# Designing a minibinder against a DUF5348 protein

The target is a DUF5348 domain-containing protein from Thermoanaerobacterium.

Target sequence: MEVINGFVKWNYETDRYNIGGYDLHSGDFVDLWDNWSLRWICGRVEFRDGRYVLLTIDKEIKEFSLNQKAKFYNI

Starting binder sequence: LKKDYRLLEALKNAKSAKEAFEIAKGEMSKEEFVEDFKELSDYLSAAELSEEEAEEAEEAQMGLSLLFMYYYEELDPDGYENQ

Predicted structure:
């Protein structure tokens, strides 16, 4: 298992969010740093309503923001 | 770090995050797991930790993220398996 630290980017060639050089796919696990609450938010990448989002343990939807600090878990 | 969090105790007593998940699953309901997970996550993000506690908190945060992955696989049956 490898933890990839990076910032959320958009890959225009693949139409996917990217962290640390890795494109994200549904089912990937990502931690997002929430600058509002100053905490890590654990979630799973999901495709919902035509876009990729992060689904939390409470089933809340969190939107990705460009340049958001994040961790990708390459299992 | 405090030992008030059952998930943190499970992480410290286990040889792996998978084992910690099995311990927590055997001791806690799904609702208890979710509640403890959220409370521990908030605590680990607190800015008032000492430098030593912050290092432990970072390791615990990684453990917590692995517990979330196992929770998703086992206690949320809509999770993926074949990737």
């Amino acid at each position: 298992m490898e933890v990839i630290n990076g910032f959320v980017k958009w890959n225009y060639e693949t139409d996917r969010y990217n962290i640390g050089g890795y494109d994200l796919h549904s089912g990937d696990f990502v931690d997002l740093w929430d600058n509002w609450s100053l905490r890590w938010i654990c979630g799973r990448v999901e495709f919902r309503d035509g876009r990729y989002v992060l689904l939390t343990i409470d089933k809340e939807i969190k939107e990705f923001s460009l340049n958001q600090k994040a961790k990708f878990y390459n299992i | 770090l405090k030992k008030d969090y059952r998930l943190l105790e499970a992480l410290k007593n286990a040889k792996s995050a998978k084992e910690a998940f099995e311990i927590a699953k055997g001791e806690m309901s799904k609702e208890e797991f979710v509640e403890d997970f959220k409370e521990l996550s908030d605590y680990l993000s607190a800015a008032e930790l000492s430098e030593e506690e912050a290092e432990e908190a970072e390791e615990a945060q990684m453990g917590l993220s692995l517990l979330f992955m196992y929770y998703y696989e086992e206690l949320d049956p809509d999770g993926y398996e074949n990737q």

Every structure and every effect on binding described here comes from computation rather than experiment.

## Around target R39, M1 and I57

What happens when the binder takes D to S at position 42 and Y to R at position 71? D42 forms a salt bridge with target R39, and Y71 rests against target I57. The pair is predicted to be very damaging, and no reliable bound arrangement emerges. Losing either the charge pairing or the hydrophobic contact could be responsible. The starting design remains the template, the best design so far, on which each round builds.

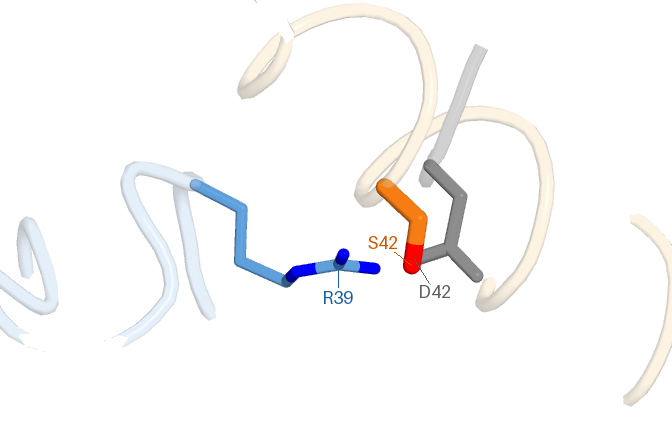
D to S at position 42 near target R39, with the old side chain gray, the new one orange and the target blue. The close-ups each come from a single predicted structure, whose polar contacts are dashed; the text follows the consensus of the predictions, so the two can differ.

How about S to T at position 41, L to K at 66 and D to N at 78? S41 grazes target W40, L66 lies against target M1, and D78 has no steady partner. Predicted affinity is far lower, with no trustworthy pose. Putting a charge into the hydrophobic contact with M1 is a plausible cause.

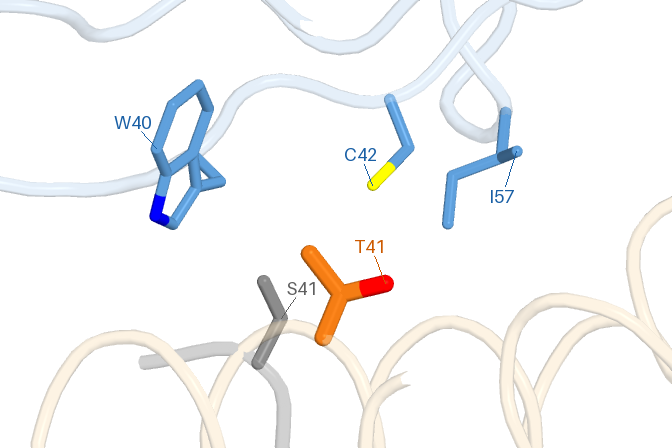
S to T at position 41, beside target W40, C42 and I57.

What follows from M to T at position 62, L to I at 66 and Y to F at 80? M62 brushes target V3 and Y73, L66 meets M1, and Y80 skims F29 and R44. This design comes out ahead in the prediction and becomes the template. T62 stays peripheral and I66 keeps its partner, while F80 settles onto target L55, T56 and I57. Shedding the hydroxyl may suit that largely nonpolar patch, though the three effects cannot be separated.

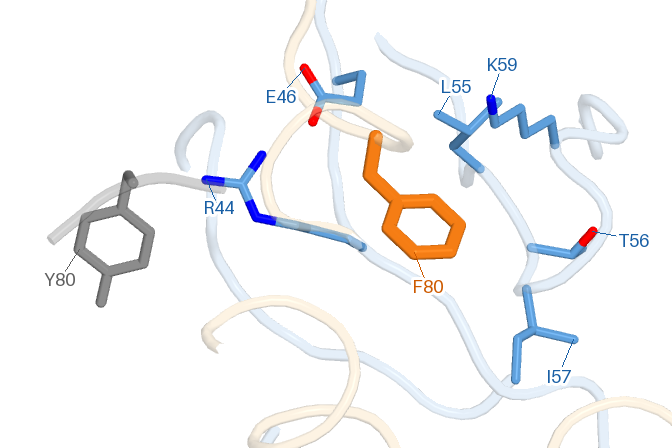
Y to F at position 80, with target L55, T56 and I57.

## The surface around target F29

How does the binder respond to F to L at position 33, S to Y at 45 and F to T at 68? F33 touches target I57, S45 meets target R39 and hydrogen-bonds to the W40 backbone, and F68 covers target F29, G43, T56 and I57. The combination is computed to be highly unfavorable, leaving the binder's placement uncertain. Lost aromatic packing and crowding at 45 could both contribute.

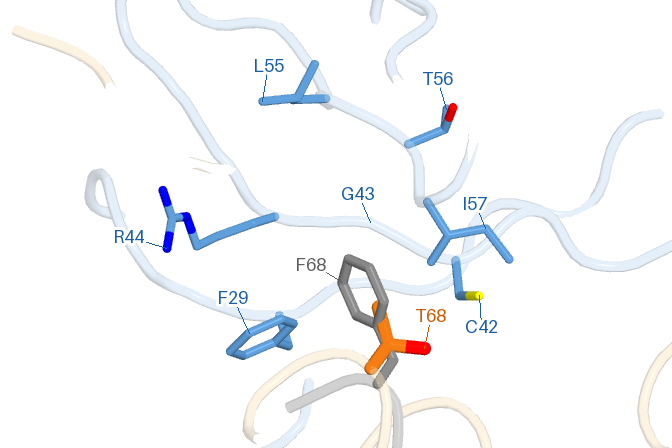
F to T at position 68, facing target F29, G43, T56 and I57.

What about D to W at position 42, M to W at 69 and G to E at 79? D42 pairs with target R39, M69 contacts target F29 and Y73, and G79 just reaches target K59. Predicted affinity is much lower, and no dependable complex forms in the model. The lost salt bridge and added bulk are both suspects.

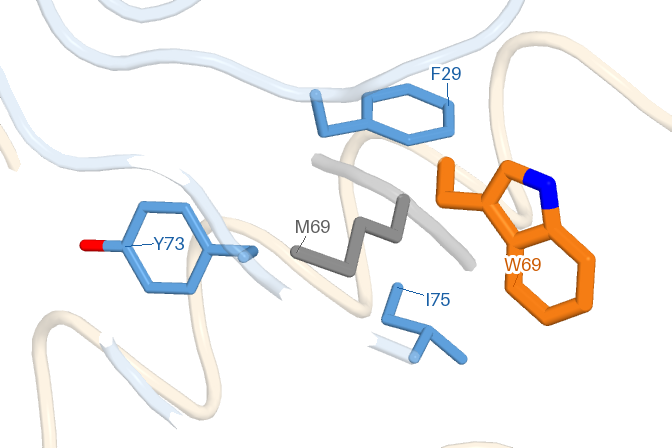
M to W at position 69, near target F29, Y73 and I75.

Where do T to A at position 62, M to Y at 69 and F to Y at 80 lead? On the target, T62 brushes V3, K71 and Y73, M69 meets F29 and Y73, and F80 covers L55 through I57. The set is predicted to diminish binding. A62 reaches target M1 and Y73, Y69 keeps only F29, and Y80 retains L55 and hydrogen-bonds to the T56 backbone. Reduced packing at 69 and 80 may outweigh the gains.

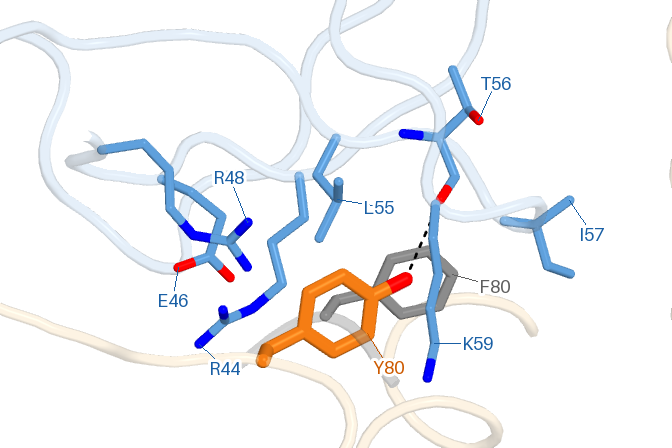
F to Y at position 80, beside target L55, T56 and I57.

What does F to A at position 68 do alone, removing the ring that covers target F29, G43, T56 and I57? It is computed to be unfavorable. A68 merely grazes target C42, and new hydrogen bonds from binder Y72 to the target backbone apparently cannot replace the ring's packing.

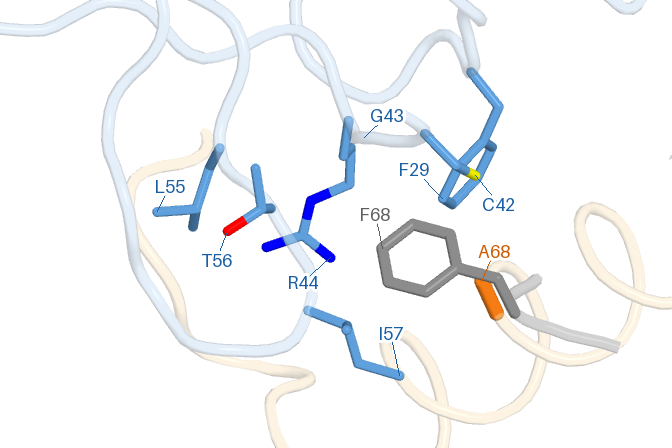
F to A at position 68, with target F29, C42 and I57.

How do L to F at position 49 and Y to I at 72 fare? L49 has no steady target contact, while Y72 leans on target F29 and R44. Predicted affinity is higher, so both enter the template. F49 stays unengaged and I72 touches the same partners lightly, while binder K38 gains target I57 and F80 gains target R44 and K59. A smaller residue at 72 may let its neighbors settle, but neither substitution is tested alone.

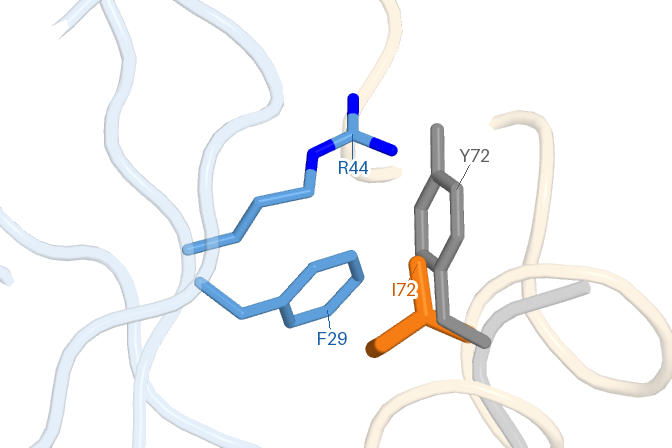
Y to I at position 72, next to target F29 and R44.

## The binder's tail and fourth helix

What comes of Q to W at position 83, where the terminal glutamine has no steady partner? The substitution is predicted to boost binding and is carried forward. W83 lies across target E46, R48, L55 and I61, and its backbone hydrogen-bonds to R48. The broad indole probably anchors the tail on hydrophobic side chains and the carbon stems of charged ones.

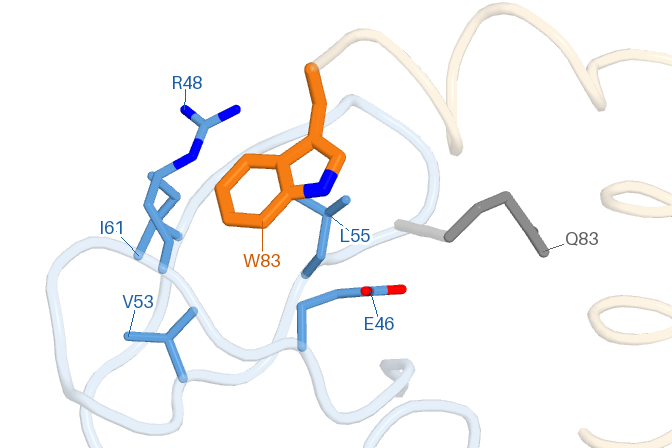
Q to W at position 83, among target E46, R48, L55 and I61.

And M to W at position 69 alone, where methionine now touches target F29 and I75? It comes out far behind in the prediction. W69 keeps only F29, and binder W83 loses its hydrogen bond. A rigid, bulky ring seems to fit here less well than a flexible chain.

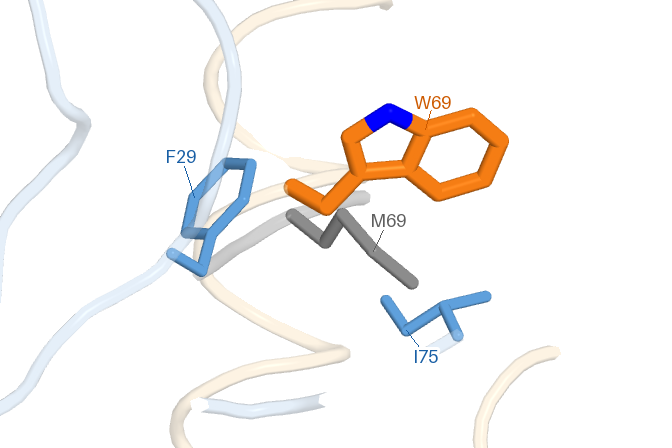
M to W at position 69, with target F29 and I75.

What if E to D at position 58 accompanies M to Y at 69? E58 forms a salt bridge with target K71, and M69 sits against target F29 and I75. The pair is predicted to be strongly damaging. D58 keeps the bridge and Y69 hydrogen-bonds to target D31 and the G43 backbone, but the binder shifts, and its F33 and V34 leave target I57. Accommodating tyrosine may cost packing elsewhere.

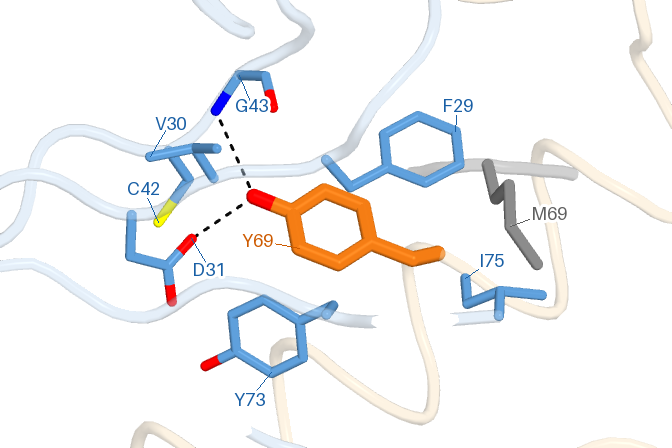
M to Y at position 69, near target F29, D31, G43 and Y73.

How does M to Y at position 69 fare with G to D at 79? M69 contacts target F29 and I75, and G79 skims target K59. Predicted affinity is far lower. Y69 makes the same hydrogen bonds, D79 finds no partner, and the binder shifts, breaking the bridge from its D76 to target K59. The new bonds seem not to repay the displacement.

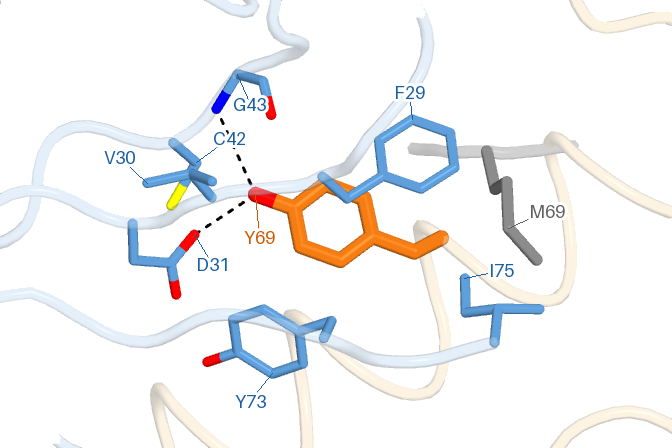
M to Y at position 69, beside target D31, G43 and I75.

What of K to R at position 25, which has no steady target contact, plus M to Y at 69, against target F29 and I75? This round is computed to be very unfavorable. R25 stays unengaged and Y69 keeps methionine's partners, although binder F33 and F80 lose target I57. These modest changes do not fully explain so large a drop.

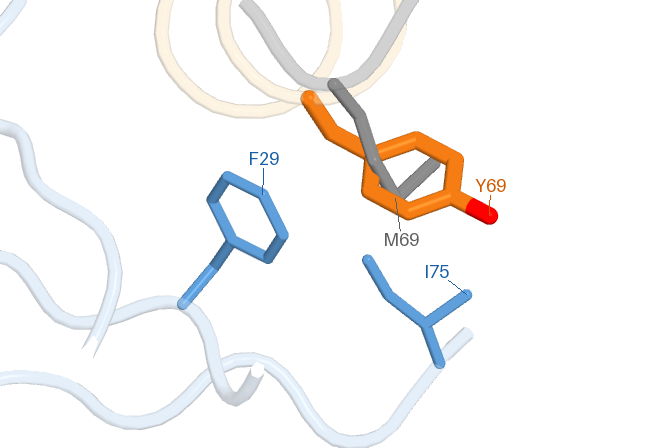
M to Y at position 69, with target F29 and I75.

What results from E to D at position 58 and F to A at 68? E58 pairs with target K71, and F68 spans target F29, G43, T56 and I57. Together they are predicted to diminish binding sharply. The salt bridge survives, but A68 scarcely reaches I57, making the missing ring the likelier cause.

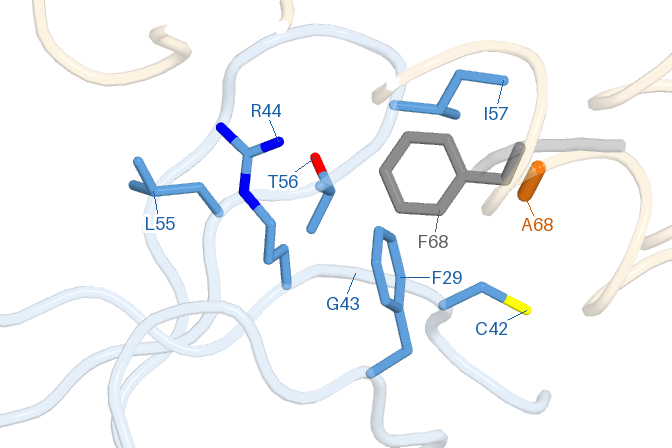
F to A at position 68, facing target F29, T56 and I57.

How do I to W at position 72 and W to Q at 83 play out? I72 now rests on target F29 and R44, and W83 on target E46, R48, L55 and I61. The variant falls far behind in the prediction. W72 adds target L55 and K59, but Q83 makes only glancing contacts. Losing the tail's anchor probably hurts, and W72 may also displace binder F80, which leaves target T56 and I57.

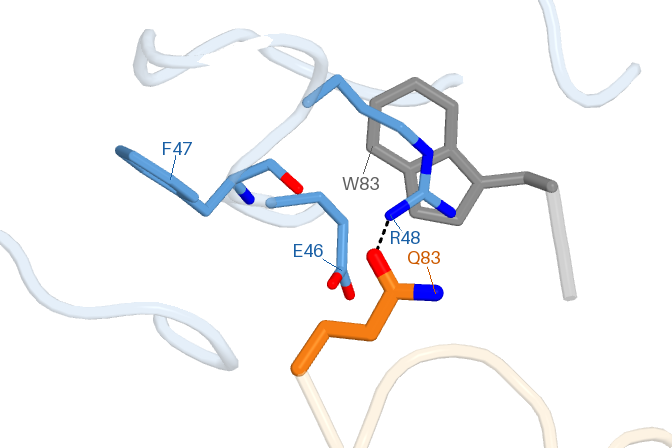
W to Q at position 83, near target E46, F47 and R48.

## The middle of the interface

What happens with S to W at position 45, S to W at 65 and I to F at 66? S45 hydrogen-bonds to the target's W40 backbone, S65 does so to target D31 and Y73, and I66 touches target M1. Predicted affinity is much lower, with no convincing bound structure. Large rings likely crowd these sites while removing the serines' hydrogen bonds.

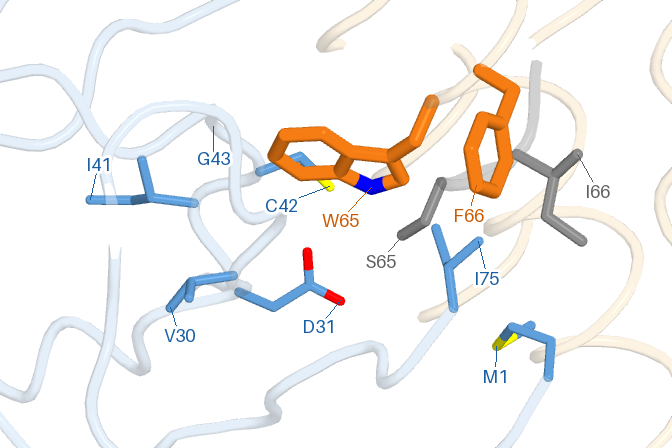
S to W at position 65 and I to F at 66, with target M1, D31 and I75.

What is the effect of F to H at position 68 and G to D at 79? F68 covers target F29, G43, T56 and I57, while G79 brushes target K59. The pair is predicted to be severely damaging, and the binder cannot be placed reliably. Histidine, though aromatic, may be too polar for this patch.

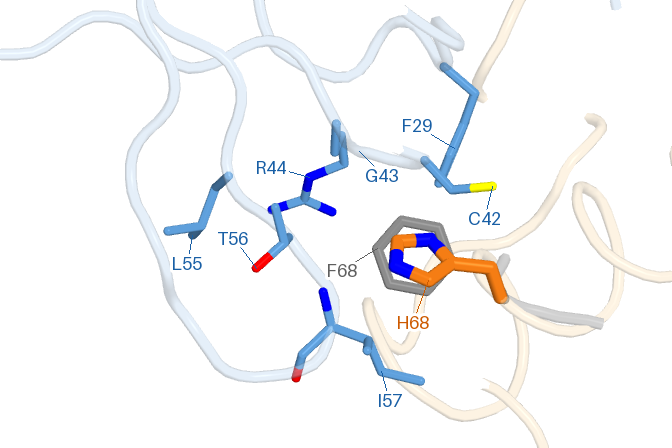
F to H at position 68, beside target F29, G43 and I57.

How does the current template take F to A at position 68 alone, with the ring still on target F29, G43, T56 and I57? The change is computed to be strongly unfavorable. A68 only skims target C42 and I57, and binder F80 loses target T56 and I57, suggesting that F68 also supports nearby packing.

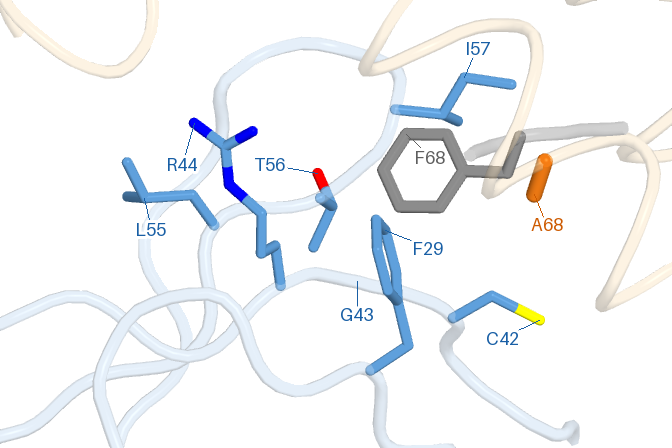
F to A at position 68, near target C42, T56 and I57.

What about A to M at position 46, Q to N at 61 and F to H at 68? A46 has no steady partner, Q61 lightly touches target W40 and its surroundings, and F68 spans the patch from target F29 to I57. Predicted affinity is far lower. The binder adopts a different pose in which none of the new residues holds a contact, plausibly because the phenylalanine anchor is gone.

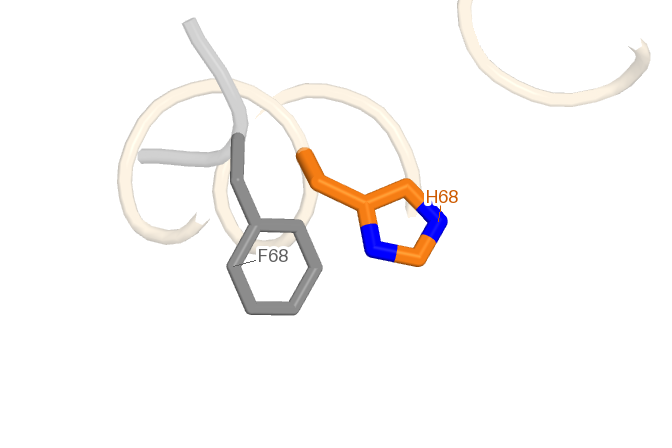
F to H at position 68, with no target residue close enough to draw.

## What this target wants

The best design comes from the round that introduces W83, and it also carries F49, T62, I66, I72 and F80. Its predicted affinity is far higher than the starting design's, and its interface is modelled with confidence.

Final binder sequence: LKKDYRLLEALKNAKSAKEAFEIAKGEMSKEEFVEDFKELSDYLSAAEFSEEEAEEAEEAQTGLSILFMYYIEELDPDGFENW

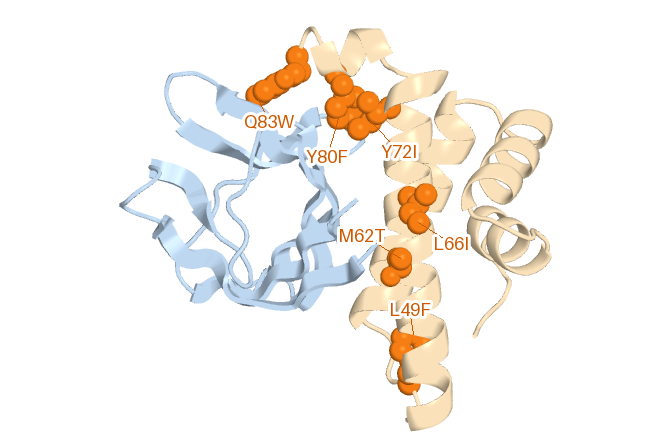
The final complex, with the target pale blue, the binder pale orange and side chains that differ from the start as orange spheres.

The predictions favor hydrophobic coverage of target F29, L55 and I57. On the binder, the clearest preferences are phenylalanine at 68, flexible methionine at 69 and tryptophan at 83, each supported by a lone substitution. F80 and the compact I72 also look suitable, although each arrives with other changes. Binder F33, V34, F37 and Y71 complete the packing around target I57.

Around this core, the favored design keeps small, hydrogen-bonding serines at 45 and 65 and a nonpolar residue at 66. Binder K38, D42, E58 and D76 form salt bridges with target D58, R39, K71 and K59, respectively.

The predictions argue against small or polar residues at 68 and against tyrosine or tryptophan at 69. Less directly, they discourage bulk at 45 and 65, charge at 66 or 71, and losing the acid at 42. They give little reason to accept a new hydrogen bond at the cost of hydrophobic packing.